Mutating an antibody Fv against a Herelleviridae nuclease

The target was a nuclease from Herelleviridae sp., possibly one domain of the full protein: MGRPEHYVEGYLVDECRRRGWWTAKFTSPGMRGVPDQIIVTPKRTCFVETKSDVGSVRRQQIRVITMMRRAGAHVYVAHTRADVDAIIEELSTYNQI

The starting Fv, numbered sequentially along each chain, was: VH: QVQLQQPGAEVVKPGASVRLSCKASGYTFGTKFMNWVKQRPGQGLEWIGNIFPRTGRTNHNEKFKSKATLTADTSSSTAYMQLSSLTSDDSAVYYCARPQSENTGTSYWGQGTTLTVSS VL: DVQMTQSPASLSVSVGETVTITCRASENIIFDVAWYQQKQGKSPQLLVYAYDILAAGVPSRFSGSGSGTQYSLKINSLQSEDFGSYYCQHQAFTKTTFGSGTKLEIK

Predicted starting complex, target first:
Amino acid sequence: MGRPEHYVEGYLVDECRRRGWWTAKFTSPGMRGVPDQIIVTPKRTCFVETKSDVGSVRRQQIRVITMMRRAGAHVYVAHTRADVDAIIEELSTYNQI
Amino acid sequence: QVQLQQPGAEVVKPGASVRLSCKASGYTFGTKFMNWVKQRPGQGLEWIGNIFPRTGRTNHNEKFKSKATLTADTSSSTAYMQLSSLTSDDSAVYYCARPQSENTGTSYWGQGTTLTVSS
Amino acid sequence: DVQMTQSPASLSVSVGETVTITCRASENIIFDVAWYQQKQGKSPQLLVYAYDILAAGVPSRFSGSGSGTQYSLKINSLQSEDFGSYYCQHQAFTKTTFGSGTKLEIK
Repeated sequence: MGRPEHYVEGYLVDECRRRGWWTAKFTSPGMRGVPDQIIVTPKRTCFVETKSDVGSVRRQQIRVITMMRRAGAHVYVAHTRADVDAIIEELSTYNQI
Repeated sequence: QVQLQQPGAEVVKPGASVRLSCKASGYTFGTKFMNWVKQRPGQGLEWIGNIFPRTGRTNHNEKFKSKATLTADTSSSTAYMQLSSLTSDDSAVYYCARPQSENTGTSYWGQGTTLTVSS
Repeated sequence: DVQMTQSPASLSVSVGETVTITCRASENIIFDVAWYQQKQGKSPQLLVYAYDILAAGVPSRFSGSGSGTQYSLKINSLQSEDFGSYYCQHQAFTKTTFGSGTKLEIK
């Protein structure tokens, strides 16, 4: 009874939408490995990668996320629903300031 | 400038409790997780846990869940760790530390408090 | 929880040599690896985060690499100030694990 990656991803999307934050699957034609989700809140736009399958796709994801962080993007990695809760708390705090 | 200020030393007796402090400045306290790290003499680093000061949410290394109680006071910008039922194994340097931002590693460290548990 | 197995535990080398320190994660992890240097009696200092990004002010002779379960810190052309202890870390947002450490000593 394993928990698939979308178990965490779906939770992230639901919790963001409860708060009125915009979220969508993030894709880039011509560039594989972008983070799974983009989240827009009033004071911060960020990206979240949920734990993915192993293999070559994960290597390209690592490269892309690393390059995005070097360019100044806020990129979170969430392995669990508890990780999502922590991301939500941080984003909520930012938006109340 | 982000600064994390800790007392330099504490000496306590076995069986007692102690509350270690970490006073933060240079950022909005409560907006970032504060981490606590143990280092016994000549040994490596062990993560104890963290706290999100605004909500009081905590996460613990299971090894320390019954030993360490993490709290924070946002009005004084101070994180606290209480260590209970002290033994000689608790003699160590204890650091508070936080990352610069999410998933960027731990950039800001207190100077550490040296705890000595001695009869 | 992810465990980080760090090797070697100690290493005796000369200035000018190139060293590699490794950490193996107990499961696949995604780039949430950091490396720290600690001098005797001092707080740890961040060297590398996101497995291969140098922290501000860190000399380019340090580099990180890895994927999946295996990550490395490389120090090219060791300098006298590079001796000390090194730790890897896996940092999940709500949980973290340090490696056991590597003591780098002057031969």

All the structures and binding outcomes described here were predicted by computer, and none was measured.

1. Heavy-chain Thr31Asp + light-chain Phe31Trp decreased predicted affinity relative to the starting design. Heavy-chain Thr31 had rested against target Thr93, and light-chain Phe31 against target Ile62, Ile65, Arg69 and Val77. The mutant could not be placed reliably on the target. The larger indole may have crowded that mostly hydrophobic patch, or the aspartate may have been unwelcome near an acidic helix. We kept the starting design.

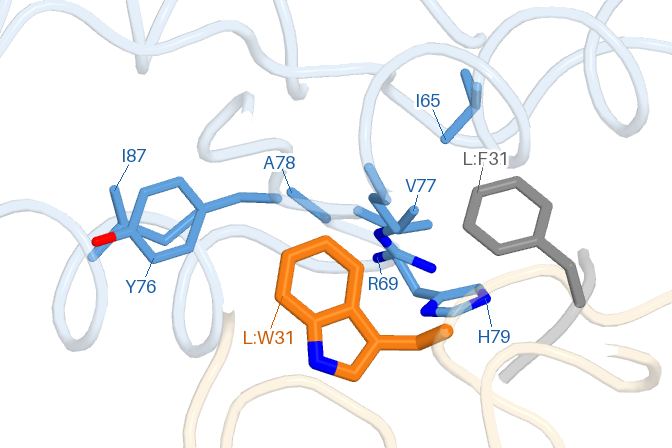
Light-chain Phe31Trp near target Ile65, Arg69 and Val77, with the old side chain gray, the new one orange and target residues blue. Here and below, any dashes link polar atoms that lie close in one sampled model; some don't hold up in repeat predictions, and the text doesn't count them.

2. With light-chain Asn28Tyr, the ranking stayed about level. This CDR-L1 asparagine had only grazed target Lys51, whereas the tyrosine lay against target Ser56. A ring on a small polar residue probably buried too little surface to matter, and the mutation was not kept.

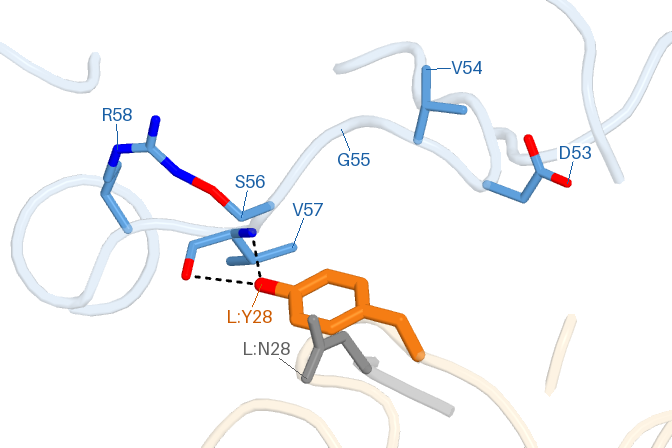
Light-chain Asn28Tyr beside target Val54, Ser56 and Arg58.

3. Heavy-chain Thr28His + light-chain Phe93Glu gave a poorer predicted binder. Heavy-chain Thr28 had hardly reached target Ile97, but Phe93 in CDR-L3 had nestled among target Tyr76, Asp83, Ala86 and Ile87. No dependable binding geometry emerged for the mutant. Putting a carboxylate into a largely nonpolar site, next to an aspartate, seemed the likelier cause, although the mutations were not tested separately.

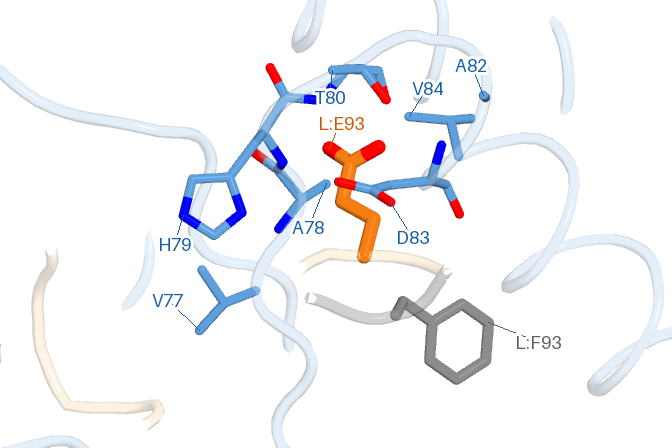
Light-chain Phe93Glu with target His79, Ala82 and Asp83.

4. Light-chain Asn28Ser + Asp32Thr ranked lower than the starting design. Asn28 had been peripheral, while Asp32 in CDR-L1 had formed a salt bridge with target Arg69, which neutral threonine cannot do. The mutant's position on the target was uncertain, but the missing charge was a plausible explanation.

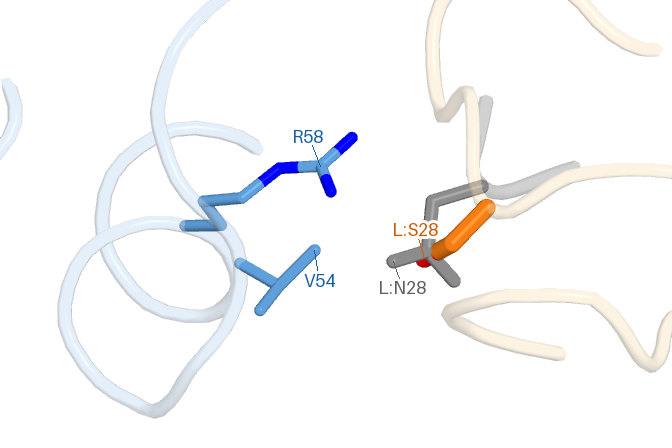
Light-chain Asn28Ser near target Val54 and Arg58.

5. Predicted affinity fell with heavy-chain Arg54Asn + light-chain Tyr51Thr. Arg54 in CDR-H2 had lain against target Thr93, and Tyr51 in CDR-L2 against target Ile62. Both replacements were shorter and polar, so either might have given up useful packing. The modelled complex was too uncertain to tell, and the starting design remained the best design so far.

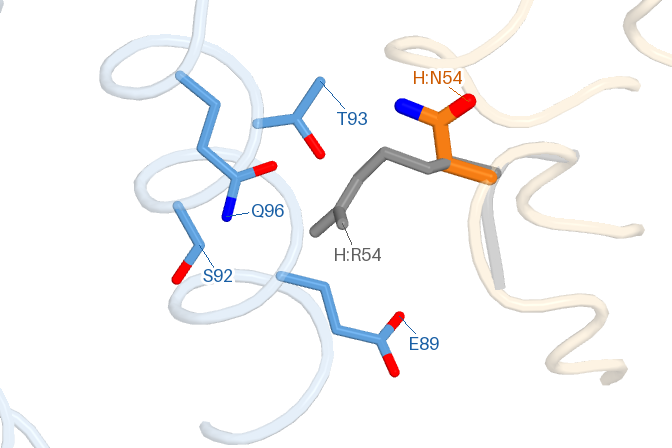
Heavy-chain Arg54Asn alongside target Glu89, Thr93 and Gln96.

6. Heavy-chain Arg54His + light-chain Asn28Phe left predicted affinity essentially unchanged. The histidine preserved the packing on target Thr93 and added a hydrogen bond to target Gln96. The phenylalanine found no lasting partner, and elsewhere heavy-chain Asn103 settled against target Arg69. The added contacts brought no net benefit and we kept neither mutation, but heavy-chain position 54 did not appear to require arginine.

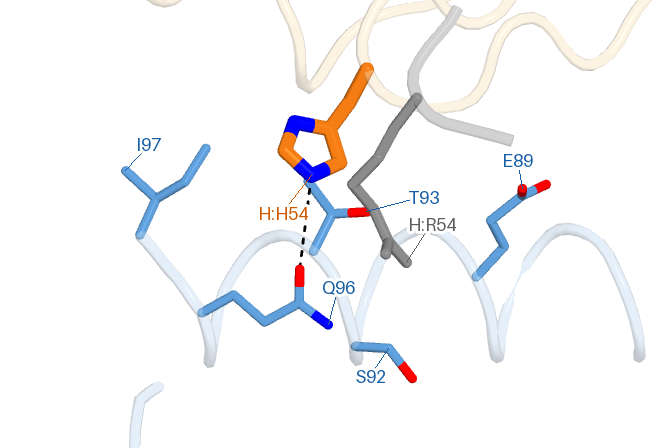
Heavy-chain Arg54His among target Thr93, Gln96 and Ile97.

7. The triple mutant heavy-chain Lys32Gly + light-chain Phe31Tyr + light-chain Asp32Ser was a poorer predicted binder. Heavy-chain Lys32 had sat near the like charge of target Arg44, so removing it might have been expected to help. However, the mutant also brought a hydroxyl to the hydrophobic patch around target Ile65 and removed the acidic partner of target Arg69. It had no trustworthy docked structure, and the blame could not be divided.

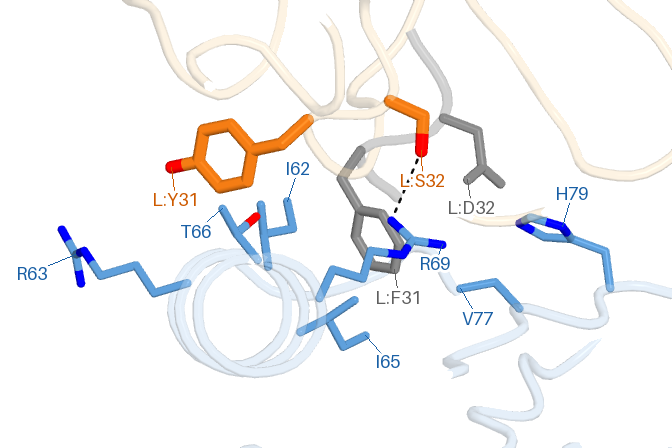
Light-chain Phe31Tyr + Asp32Ser facing target Ile62, Ile65, Arg69 and Val77.

8. Heavy-chain Arg54Phe + light-chain Tyr51Ile increased predicted affinity. The phenylalanine retained the contact with target Thr93 and also reached Ile97 at the target's C-terminus. The isoleucine packed against target Ile62, as the tyrosine had, and light-chain Ile30 gained a contact with target Ser52. These were the positions changed in mutant 5, and the contrast suggested that at least one favored a nonpolar side chain over a small polar one. This mutant became the best design so far.

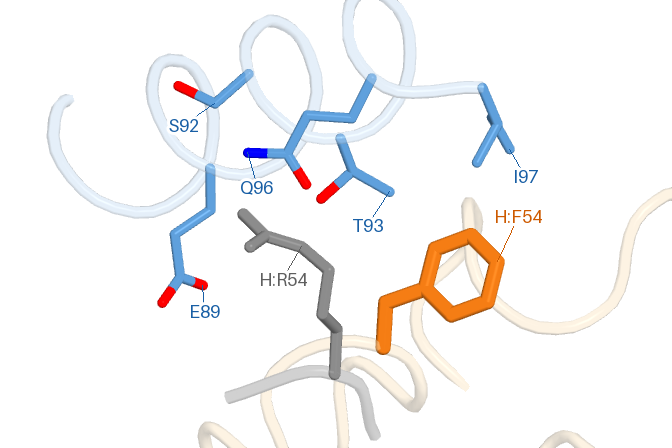
Heavy-chain Arg54Phe with target Thr93, Gln96 and Ile97.

9. Heavy-chain Lys32Ser + Asn103Asp ranked far below the best design so far. In that design, Lys32 only brushed target Glu90, while Asn103 in CDR-H3 hydrogen-bonded to the backbone of Val77 in a target strand. Aspartate cannot donate a hydrogen bond as an amide can, which may have mattered in this arrangement, though losing the lysine could also have contributed. The mutant yielded no reliable complex and was dropped.

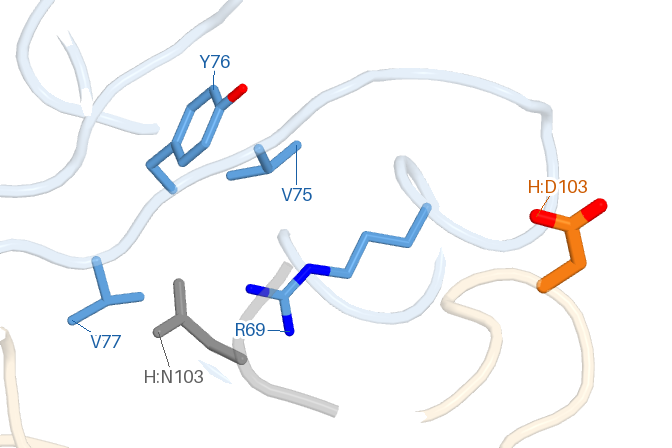
Heavy-chain Asn103Asp near target Arg69, Tyr76 and Val77.

10. Light-chain Tyr49Gln lowered predicted affinity. Neither side chain at this framework position made a persistent contact with the target, and heavy-chain Asn103 even gained a hydrogen bond to target Arg69. The contacts did not explain the decrease. Perhaps the tyrosine supported the neighboring loops, and we retained it.

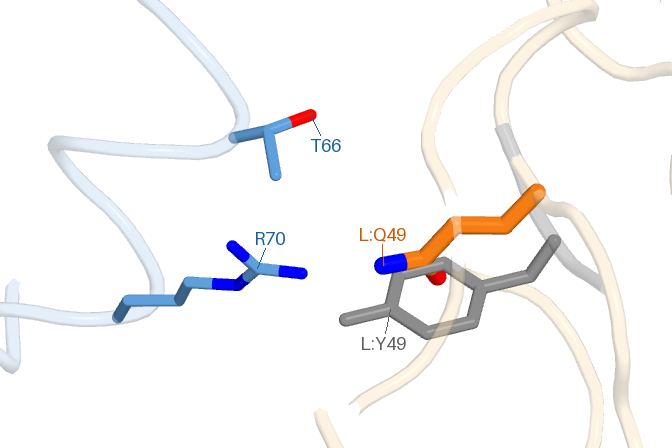
Light-chain Tyr49Gln with target Thr66 and Arg70.

11. Heavy-chain Phe33Trp + heavy-chain Glu102Ser + light-chain Phe31Ile produced a better predicted binder. The tryptophan in CDR-H1 covered target Ala86, as its predecessor had. Glu102 in CDR-H3 had made a backbone hydrogen bond with target Arg69, hydrogen-bonded to target His74, and packed on both His74 and Tyr76, whereas serine kept only the Tyr76 contact. The light-chain isoleucine held target Ile62 and Ile65 but no longer reached Val77. Nearby, heavy-chain Asn103 left the target Val77 backbone to pack and hydrogen-bond with target Arg69, light-chain Ile30 moved from target Ser52 to Glu49, and heavy-chain Phe52 lost touch with target Glu90. The smaller side chains may have let the loops settle more comfortably, but no single mutation could be credited. All three were carried forward.

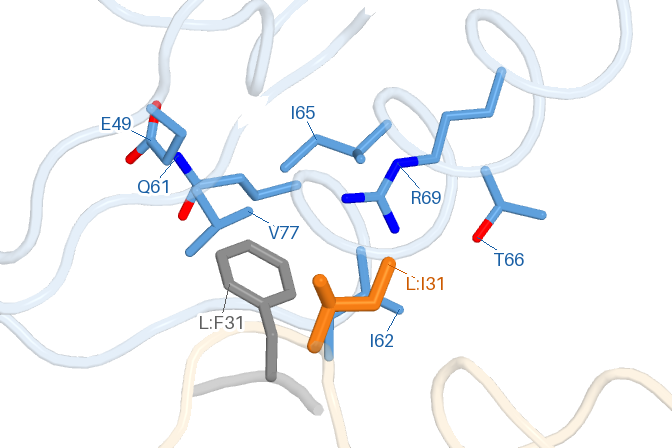
Light-chain Phe31Ile against target Ile62, Ile65 and Val77.

12. Predicted affinity rose with light-chain Ala92Ser + Thr94Ser, both in CDR-L3. Ala92 had scarcely met target Asp83, and the serine now hydrogen-bonded to it. Ser94 kept the threonine's backbone and side-chain hydrogen bonds to that aspartate and its packing on target Ala82, and it took up packing on Asp83, which light-chain Phe93 relinquished. Small hydroxyl donors seemed well suited to this carboxylate near the start of a helix. Further contacts formed between light-chain Ile29 and target His79, heavy-chain Trp33 and target Glu89, and heavy-chain Phe52 and target Glu90. We kept both serines.

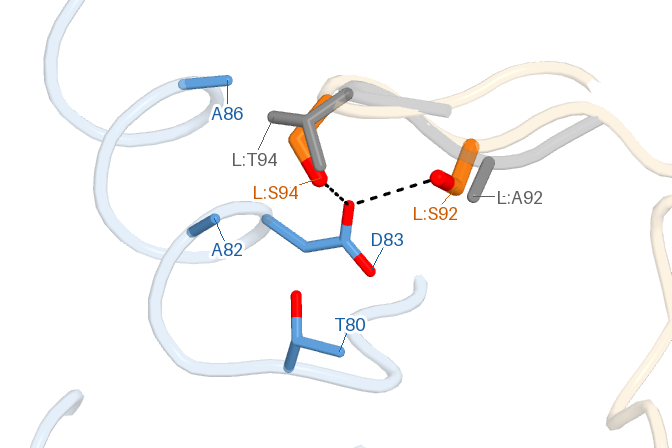
Light-chain Ala92Ser + Thr94Ser around target Ala82 and Asp83.

13. The single mutant heavy-chain Arg57Phe ranked higher than the best design so far. This CDR-H2 arginine had formed a salt bridge with target Asp85 and packed on target Glu89. Phenylalanine gave up the salt bridge and lay against both residues, while heavy-chain Trp33 traded packing on target Glu89 for a hydrogen bond to target Glu90. An exposed salt bridge competes with water and can be worth little, so a ring covering the carbon atoms of these acidic side chains may have offered more. The mutation was carried forward.

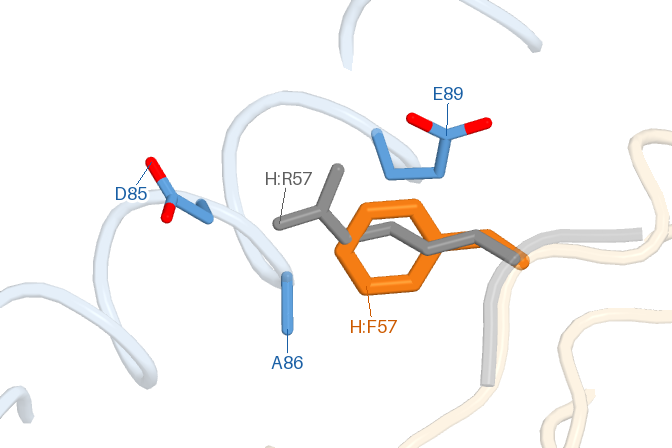
Heavy-chain Arg57Phe over target Asp85, Ala86 and Glu89.

14. Light-chain Ser94Trp caused a large decrease in predicted affinity. The tryptophan still touched target Ala82 and Asp83, hydrogen-bonded to the latter and reached target Ala86, but the backbone hydrogen bond to Asp83 disappeared. Heavy-chain Trp33 also lost target Ala86 and Glu90, and heavy-chain Phe57 lost target Asp85. The bulky indole apparently displaced its neighbors from the helix, so the serine stayed.

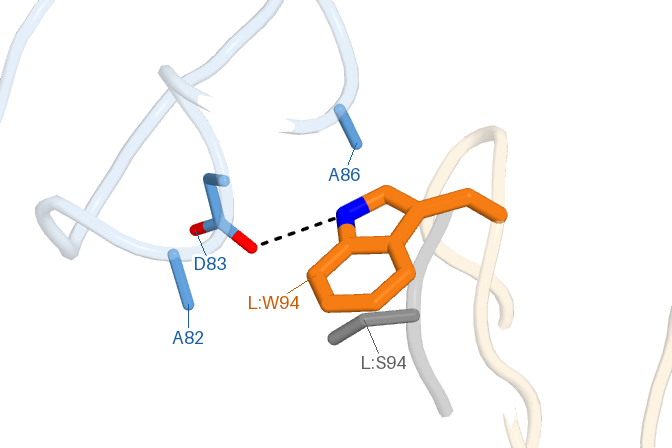
Light-chain Ser94Trp beside target Ala82, Asp83 and Ala86.

15. Heavy-chain Thr55Ser + heavy-chain Ser101Gly + light-chain Asp32Leu made a much poorer predicted binder. Heavy-chain Ser55 kept the hydrogen bond to target Glu89 but lost the threonine's packing, and position 101 had no stable target contact before or after. The leucine only skimmed target Arg69, where aspartate had made a salt bridge. Heavy-chain Asn103 stopped packing on that arginine, and light-chain Glu27 and Asn28 both let go of target Lys51. New contacts from heavy-chain Ser102 to target Tyr76 and Glu90 evidently did not compensate.

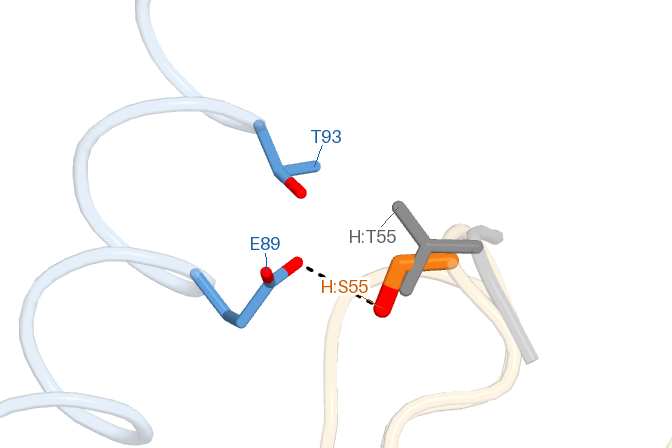
Heavy-chain Thr55Ser next to target Glu89 and Thr93.

16. Heavy-chain Thr55Ser + Ser101Gly + Asn103Asp ranked about the same as the best design so far and was not adopted. Positions 55 and 101 behaved as in mutant 15. Asp103 still packed on target Arg69 and replaced the asparagine's hydrogen bond with a salt bridge, while heavy-chain Phe57 gained target Ala86. This pointed to light-chain Asp32Leu as the main cost in mutant 15, unless Asp103 was masking a penalty from the shared mutations. It also suggested that the failure of mutant 9 arose from heavy-chain Lys32Ser, or from position 103 then facing the target backbone.

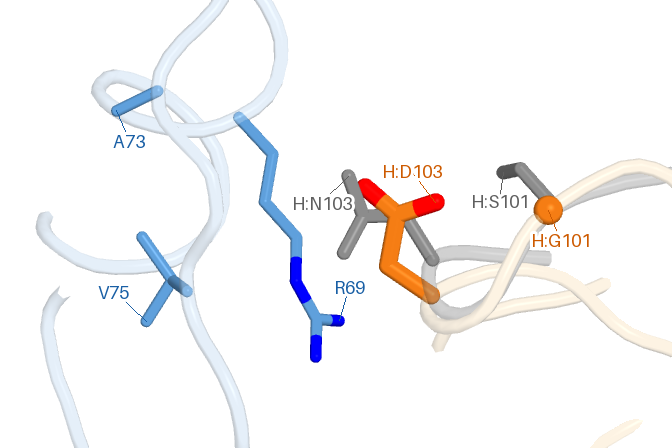
Heavy-chain Ser101Gly + Asn103Asp near target Arg69, Ala73 and Val75.

The best design overall was mutant 13, which ranked far above the start and had a confidently predicted interface. It carried heavy-chain Phe33Trp + Arg54Phe + Arg57Phe + Glu102Ser and light-chain Phe31Ile + Tyr51Ile + Ala92Ser + Thr94Ser.

Its sequence was: VH: QVQLQQPGAEVVKPGASVRLSCKASGYTFGTKWMNWVKQRPGQGLEWIGNIFPFTGFTNHNEKFKSKATLTADTSSSTAYMQLSSLTSDDSAVYYCARPQSSNTGTSYWGQGTTLTVSS VL: DVQMTQSPASLSVSVGETVTITCRASENIIIDVAWYQQKQGKSPQLLVYAIDILAAGVPSRFSGSGSGTQYSLKINSLQSEDFGSYYCQHQSFSKTTFGSGTKLEIK

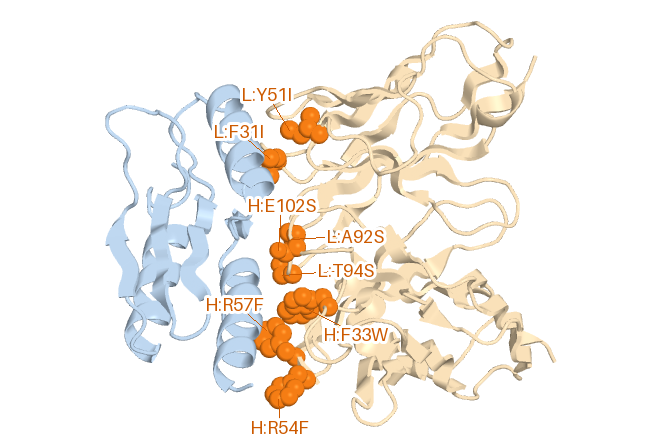
The whole final complex, with the target pale blue, the binder pale orange and the side chains that differ from the start as orange spheres.

What, then, did this target want from a binder? Along its C-terminal helix, the predictions favored aromatic cover from heavy-chain Trp33, Phe52, Phe54 and Phe57, even over acidic residues. Light-chain Phe93 occupied the site formed by target Tyr76, Ala86 and Ile87, flanked by small hydrogen-bonding serines at light-chain 92 and 94 that held target Asp83. On the other contacted helix, the predictions favored isoleucines at light-chain 31 and 51 against target Ile62, with the former also on Ile65. Target Arg69 was best served by aspartate at light-chain 32, with asparagine or, in the final setting, aspartate at heavy-chain 103. Light-chain residues 27 to 30 completed the interface around target Lys51 and His79.

The predictions argued against bulk at light-chain 94 and against replacing light-chain Tyr49 with glutamine. They also disfavored every mutant that removed light-chain Asp32 or heavy-chain Lys32, put a charge at light-chain 93, or enlarged light-chain Phe31, although those changes always came with others. Rings at light-chain 28 offered no evident gain, and an extra contact or salt bridge was not in itself enough to raise predicted affinity.